Reviewing a nanobody against an invasion associated locus B family protein

A methionine stands out at this site, an oily side chain on a strand in a region rich in aspartate and glutamate. The target is an invasion associated locus B family protein from Hyphomicrobiales, possibly a single domain of it, and the binder is a 126-residue nanobody. All structures and binding changes here come from a computational model, and none is measured.

Target sequence: MRMRKIVYAGLAATVIGVLSLQTAASAAEMFDSGGTWNAACDSAMTCRLTTSEMPADDGGLAIPAFVKADKPHAPVMMVLPTITGMETLNRDGVFTIAVDGHDIVSIAVKDLKKDDAEGGYVTRDQAIVQPVLAAARVGRDEIMVSYLGPDTQEVATADLTGLHASLDWLSEQQQPGSGS

Starting nanobody: QVQLVESGGGLVQAGDSLRLSCAASGRTRRIYLVAWFRQAPGKEREFVAAILTYGGGTYYADSVRGRFTISKDNAKNTVNLRMNSLKSEDTAIYYCAAISSGRVRLVPPPEDISYWGQGTQVTVSS

Folding the sequences together gives this model.
Amino acid sequence: MRMRKIVYAGLAATVIGVLSLQTAASAAEMFDSGGTWNAACDSAMTCRLTTSEMPADDGGLAIPAFVKADKPHAPVMMVLPTITGMETLNRDGVFTIAVDGHDIVSIAVKDLKKDDAEGGYVTRDQAIVQPVLAAARVGRDEIMVSYLGPDTQEVATADLTGLHASLDWLSEQQQPGSGS
Amino acid sequence: QVQLVESGGGLVQAGDSLRLSCAASGRTRRIYLVAWFRQAPGKEREFVAAILTYGGGTYYADSVRGRFTISKDNAKNTVNLRMNSLKSEDTAIYYCAAISSGRVRLVPPPEDISYWGQGTQVTVSS
Repeated sequence: MRMRKIVYAGLAATVIGVLSLQTAASAAEMFDSGGTWNAACDSAMTCRLTTSEMPADDGGLAIPAFVKADKPHAPVMMVLPTITGMETLNRDGVFTIAVDGHDIVSIAVKDLKKDDAEGGYVTRDQAIVQPVLAAARVGRDEIMVSYLGPDTQEVATADLTGLHASLDWLSEQQQPGSGS
Repeated sequence: QVQLVESGGGLVQAGDSLRLSCAASGRTRRIYLVAWFRQAPGKEREFVAAILTYGGGTYYADSVRGRFTISKDNAKNTVNLRMNSLKSEDTAIYYCAAISSGRVRLVPPPEDISYWGQGTQVTVSS
């Protein structure tokens, strides 16, 4: 259980004895939701919402991640990683994201930026990113991402366990004064 | 586990229209493509049409393009094949088929199919 930035028990210095840990401003912070979705922030307080599930072997696609820098109003970046490494996808190919069986957005590869450091394609277009986050936050079952190429479609899915709690934790980390 | 049940087959005259339906039940969330195949007597099972569950793409064999339309009804969890301008060479057993694999060929061969329906006979007389 690590649901906090507050030091419940680090208020308890114990927790702080557990969490007196660190010249903390420089330490990574992690939230293990107990579910599929989890969150972490690096020492610069760039935070990530990611899944811990490995994709199925019958697809070459991973579940999206979401990244936000520690700045007021920084746009959330959605990352569409590829499992098989840094493949260059057909620019006319299309990613589709669905939640609970309902299509939310479709995006052509040519409208995304290839980002080798992120291991896939990225967008900061909030007209794409925010509807996905909103649907996933209130979703009950799963998120699906597909890539439609010329001859095949690749599909990956993940359940939504832990996503709401991970988002709440992330918002607490990036408020003024959090993270110390 | 998924079950597929076809309906709507029958005997019609050349030039007529017919609508086949495929009702899916069970764990259908991870069905990524639904297709129709057909098999005429003495021939191999051949692809007719497919629809992607997500993203809405549709694909047709050349022999039916422009005459047949595949569509889905998400509220009823059915996939339909509307067959217009029927010809005697359309006579066959029509099978609903589904793929649940995370890699989906858009014109799938029969070996890619995860689930098959029982088939429904369509006979077109002249």

Numbering runs sequentially along each chain, not by an antibody scheme. The binder's CDR1 meets the target around Asp141 and Glu142, CDR2 lies against Met144 and Leu148, and CDR3 runs along Asp151 to Val155. Every change is made in the binder and judged against the current lead, initially the starting design.

The first round makes Arg29Ser + Val104Phe. Arg29 in CDR1 packs against target Asp100, Asp141 and Glu142 and forms a salt bridge with Asp141, while Val104 in CDR3 shares a backbone hydrogen bond with target Gln153. Basically, the pair pushes predicted binding downward. Ser29 makes no lasting contact, whereas Phe104 keeps the backbone bond and adds packing on Gln153. The lost salt bridge is the likelier cost, though the changes are not separated.

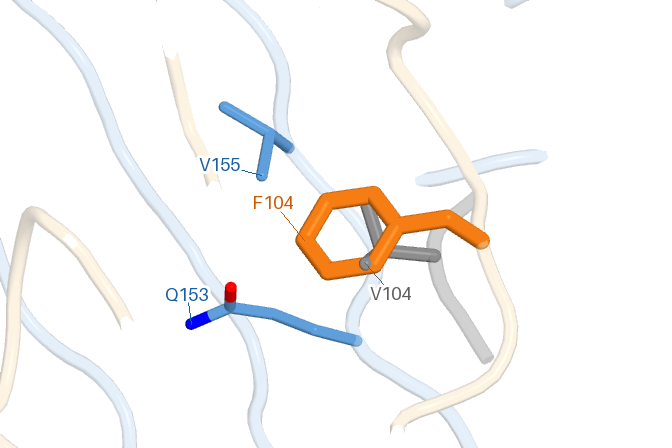
Val104Phe beside target Gln153 and Val155, with the old side chain in gray, the new one in orange and target residues in blue. Each close-up shows one of several predicted models, with close polar atoms joined by dashes; the text counts only contacts that most of the models share.

Round two is Leu106Val. This CDR3 leucine rests on target Leu148, Asp151 and Thr152, and its backbone bonds to that of Asp151. With valine, the binder is predicted to bind much less readily. No reliable bound structure emerges. The shorter side chain may give up contact with Leu148 that this particular design depends on.

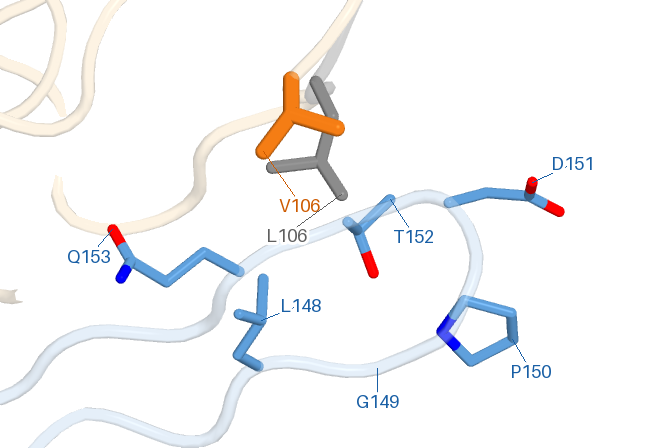
Leu106Val laid onto the earlier design's pose, with target Leu148 through Gln153.

Round three moves to CDR2 with Leu52Ala + Tyr54Glu. Leu52 touches target Leu148 and Gln153, and Tyr54 covers target Ala98, Gly101 and Met144. The model suggests that affinity ends up far lower than before, and it cannot place the binder with confidence. Both changes remove nonpolar surface, and glutamate brings negative charge toward an acidic site, so either could be responsible.

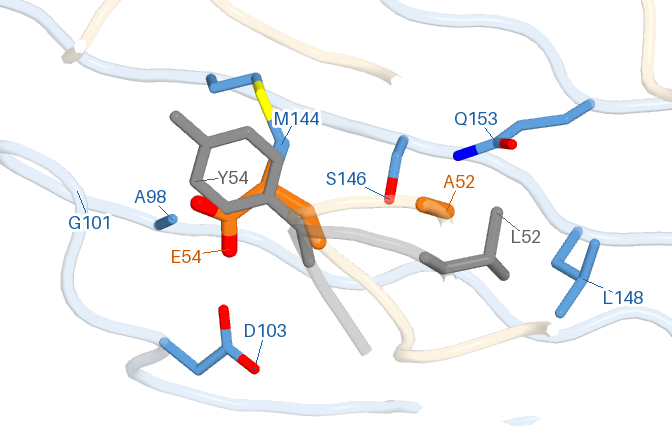
Leu52Ala + Tyr54Glu near target Ala98, Gly101, Asp103, Met144, Leu148 and Gln153.

Round four tries Arg30Leu + Leu106Ile. Arg30 in CDR1 forms a salt bridge with target Glu142 and both packs on and hydrogen-bonds to target Thr157; Leu106 lies against target Leu148, Asp151 and Thr152. The computed effect is strongly unfavorable for binding, with no dependable pose. Leucine can supply neither of the arginine's polar interactions, a plausible cause, but the reshaped side chain at 106 may also contribute.

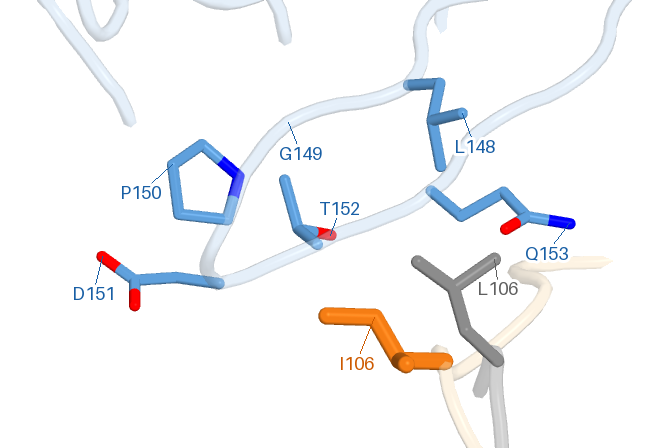
Leu106Ile beside target Leu148 through Gln153.

Round five makes Asp112Glu, at a CDR3 position with no steady hold on the target. The change is expected to leave binding about as it is. Glu112 also stays out of contact, and the charge is the same, which probably explains the flat result. The starting design remains the current lead.

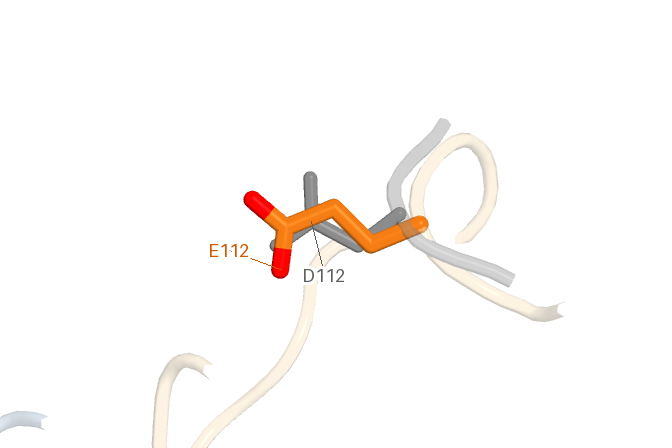
Asp112Glu, with no target residue close enough to be drawn.

Round six combines Arg29Leu + Val104Tyr, replacing the arginine that pairs with target Asp141 and the valine whose backbone bonds to target Gln153. Predicted binding moves downward. Leu29 still packs on Asp141 and Glu142 but loses Asp100 and the salt bridge. Tyr104 retains the backbone bond and gains packing and a further hydrogen bond with Gln153. As in round one, extra contact at 104 seems not to repay the missing charge at 29, though the aromatic ring could carry its own cost.

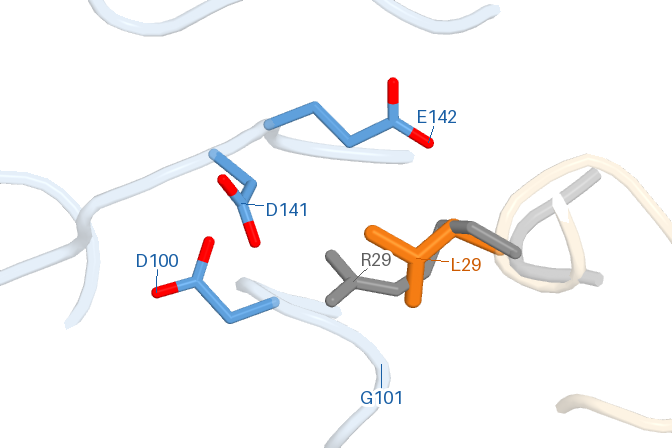
Arg29Leu with target Asp100, Gly101, Asp141 and Glu142.

Round seven stays in CDR1 with Arg29His + Tyr32Met. Arg29 sits among target Asp100, Asp141 and Glu142, and Tyr32 rests on target Val155. The binder is now predicted to engage the target far less readily, and its position is uncertain. Histidine is shorter than arginine and mostly neutral, while methionine swaps a flat ring for a flexible chain. Either or both may matter.

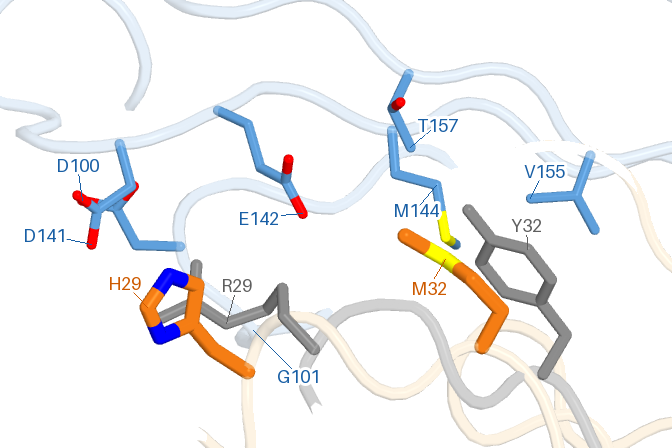
Arg29His + Tyr32Met near target Asp100, Asp141, Glu142, Met144, Val155 and Thr157.

Round eight is Tyr32Trp + Tyr59Phe. Tyr32 packs on target Val155, and Tyr59 in CDR2 only grazes target Leu148. The model puts affinity far below that of the current lead. Yet Trp32 touches more of the target, reaching Met144 and Thr157 as well as Val155, while Phe59 has no steady contact. These contacts do not explain so large a drop.

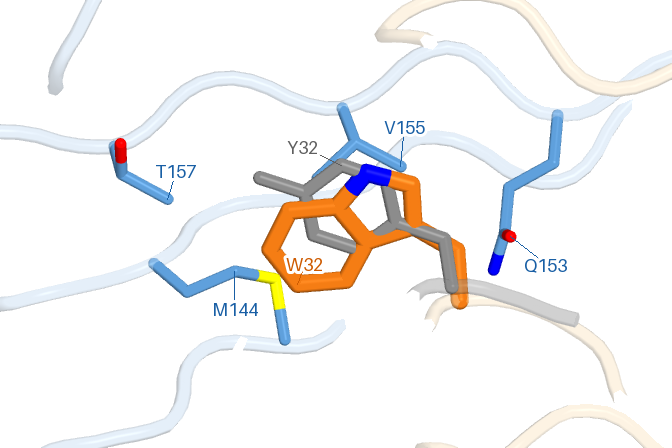
Tyr32Trp with target Met144, Gln153, Val155 and Thr157.

Round nine makes Arg103Met. The binder's Arg103, in CDR3, lies along target Glu154 and forms a salt bridge with it. The predicted effect on binding is highly unfavorable, and no trustworthy complex results. Methionine keeps a long side chain but has no charge, which suggests that packing alone cannot replace arginine's pairing with Glu154.

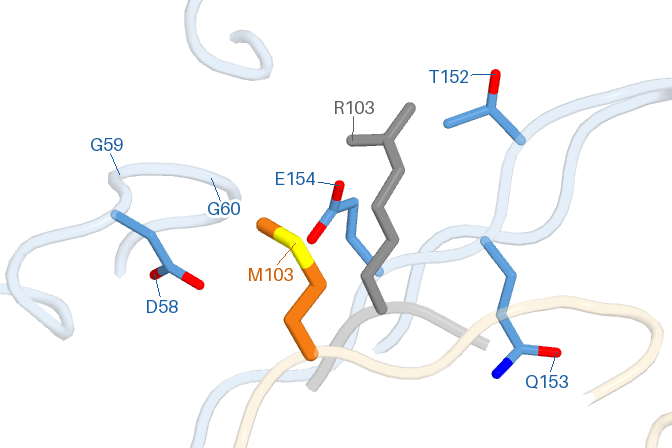
Arg103Met near target Asp58, Gly59, Thr152, Gln153 and Glu154.

Round ten puts Leu52Lys at the CDR2 position that contacts target Leu148 and Gln153. It is expected to weaken binding severely, and the model settles on no convincing pose. Although the site is acidic overall, this spot faces a leucine and probably suits a compact nonpolar side chain.

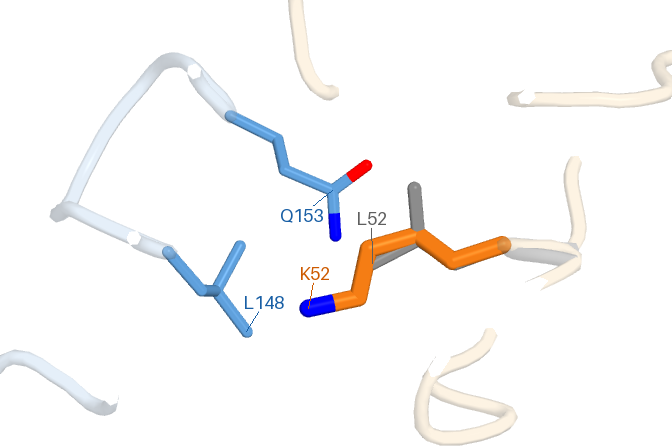
Leu52Lys laid onto the earlier design's pose, with target Leu148 and Gln153.

Round eleven makes Arg29His + Arg30Ala, at the neighboring arginines that pair with target Asp141 and Glu142. In short, the changes drive predicted binding steeply downward. The binding mode is no longer well defined. CDR1 has probably lost its electrostatic hold on the acidic patch, although the share of each arginine is unknown.

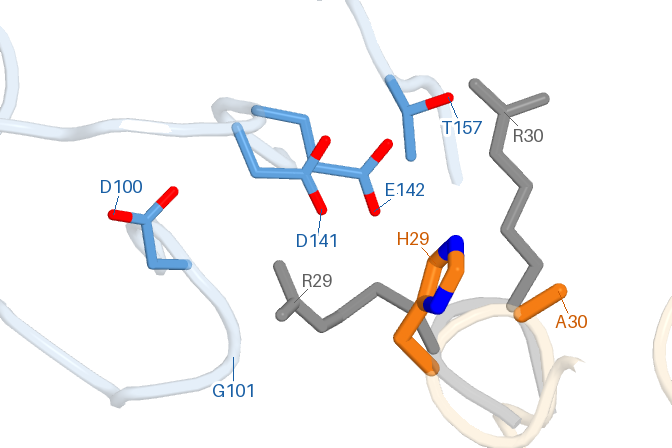
Arg29His + Arg30Ala laid onto the earlier design's pose, with target Asp100, Gly101, Asp141, Glu142 and Thr157.

Round twelve tries Leu52Met, again at the leucine facing target Leu148 and Gln153. This binder is predicted to bind much less readily, with no reliable placement. Methionine is nonpolar and similar in size, so hydrophobicity alone appears insufficient. Taken with lysine and alanine, the result points to a need for leucine's branched shape.

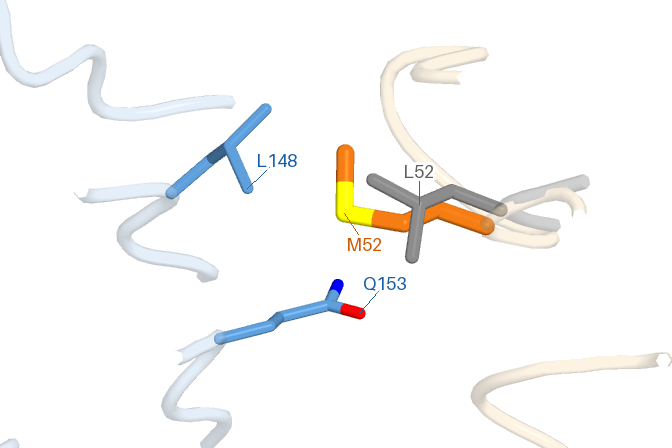
Leu52Met beside target Leu148 and Gln153.

Round thirteen is Arg103Lys + Arg105Ser in CDR3. Arg103 pairs with target Glu154, and Arg105 just brushes target Asp151 and Thr152. The model suggests much lower affinity and offers no firm pose. Lysine preserves the charge but may not reproduce arginine's reach and forked hydrogen bonding. Serine also removes a positive charge near Asp151, so the cause stays open.

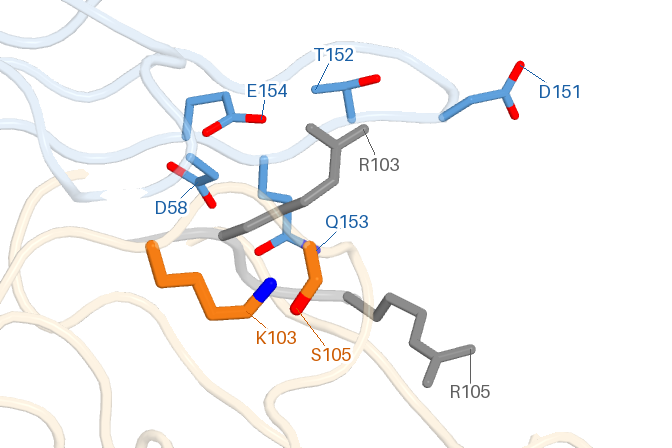
Arg103Lys + Arg105Ser near target Asp58 and Asp151 through Glu154.

Round fourteen brings Arg29Trp + Arg103Tyr, at the binder's salt bridges to target Asp141 and Glu154. The computed effect is very unfavorable for binding, and the complex is poorly defined. Aromatic bulk probably cannot stand in for positive charge opposite these carboxylates, though the two changes cannot be weighed separately.

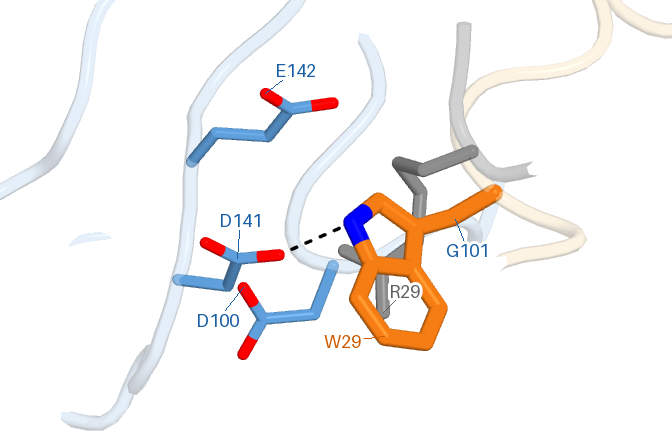
Arg29Trp with target Asp100, Gly101, Asp141 and Glu142.

Round fifteen makes Gly102Pro. This CDR3 glycine meets the target through a backbone hydrogen bond with Val155. The change is expected to improve binding, and the variant becomes the current lead. Pro102 keeps that bond, while over in CDR1 Arg29 gains packing on target Gly101 and a hydrogen bond to the backbone of target Asp100. Proline restricts a backbone that glycine leaves free, so it may hold CDR3 in a shape ready to pair with the target strand.

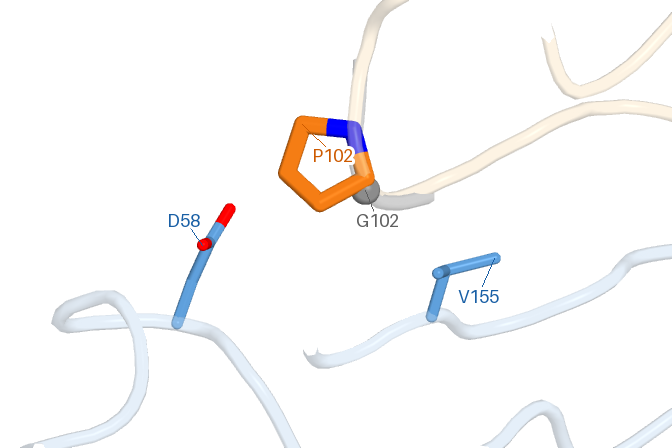
Gly102Pro beside target Asp58 and Val155.

Round sixteen adds Tyr54Ala to the Pro102 design, in which Tyr54 packs on target Ala98, Gly101, Asp103 and Met144. Basically, it sends predicted binding sharply downward, and no credible pose remains. A methyl group likely leaves bare the surface that the ring covered.

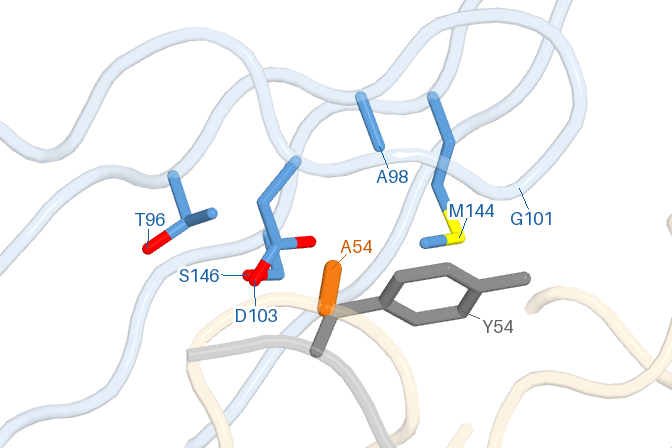
Tyr54Ala near target Thr96, Ala98, Gly101, Asp103, Met144 and Ser146.

Round seventeen applies Arg105Lys + Leu106Val to the Pro102 design. Arg105 lightly touches target Asp151 and Thr152, and Leu106 packs on both and on target Leu148. The binder is now predicted to bind more readily, and both changes join the current lead. Lys105 remains a glancing contact. Val106 keeps the backbone bond to Asp151 and the packing on Asp151 and Thr152 but loses Leu148, and Arg29 gives up its bond to the Asp100 backbone. The contacts do not account for the gain. Since Leu106Val alone fared so poorly in round two, its effect seems to depend on Pro102, Lys105 or both.

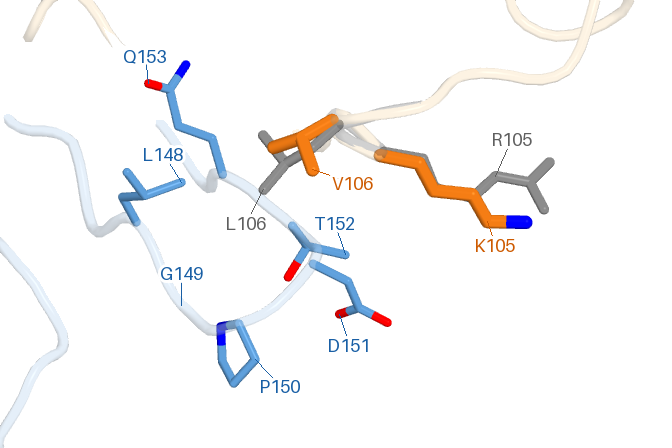
Arg105Lys + Leu106Val with target Leu148 through Gln153.

Round eighteen makes Tyr54His. In the current lead, Tyr54 lies over target Ala98, Gly101 and Met144. The model suggests higher affinity than before, and the change is kept. His54 leaves Ala98, stays on Gly101 and Met144, and both packs on and hydrogen-bonds to target Asp103. It probably preserves the ring coverage that alanine lacks while offering the aspartate a donor, which a charged glutamate cannot do.

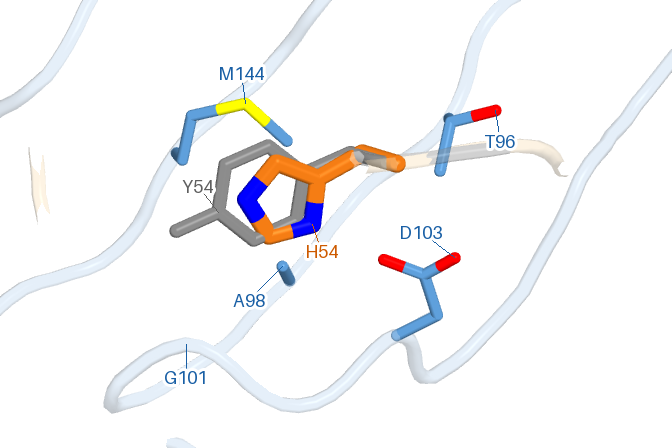
Tyr54His near target Thr96, Ala98, Gly101, Asp103 and Met144.

The best design overall carries Tyr54His + Gly102Pro + Arg105Lys + Leu106Val. It is predicted to bind far better than the start, with a confidently modelled interface in which Pro102 also packs on target Asp58.

Final nanobody: QVQLVESGGGLVQAGDSLRLSCAASGRTRRIYLVAWFRQAPGKEREFVAAILTHGGGTYYADSVRGRFTISKDNAKNTVNLRMNSLKSEDTAIYYCAAISSPRVKVVPPPEDISYWGQGTQVTVSS

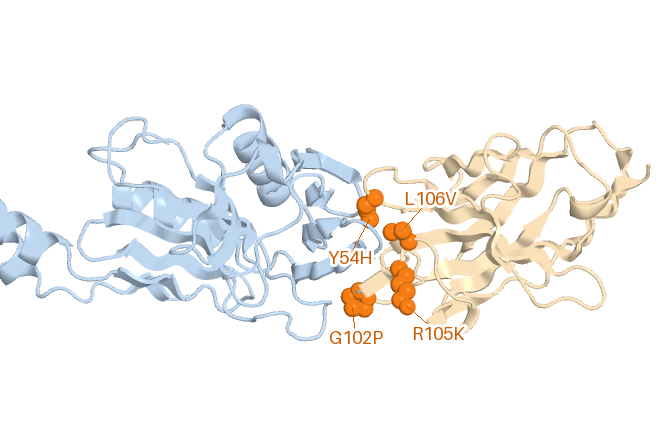
The whole final complex, with the target in pale blue, the binder in pale orange and the side chains that differ from the start as orange spheres.

For this target, the predictions favor arginine at binder positions 29, 30 and 103, facing target Asp141, Glu142 and Glu154. Only 103 is changed on its own, but every variant that replaces one of these arginines falls behind. They also favor a CDR3 whose backbone pairs with target Val155, Gln153 and Asp151 through positions 102, 104 and 106, with proline at 102. Valine at 106 is supported only in the company of Pro102 and Lys105.

In CDR2, the predictions favor leucine at 52 against target Leu148, and at 54 a ring over target Met144, preferably histidine, which joins the backbone of the binder's Gly55 in bonding to target Asp103. Tyr32 on target Val155 and Val104 are best left in place, though their replacements all come in pairs. The changes to avoid are removing positive charge opposite the acidic residues, cutting 54 down to alanine, putting an unbranched side chain at 52, and adding aromatic bulk merely to touch more of the target.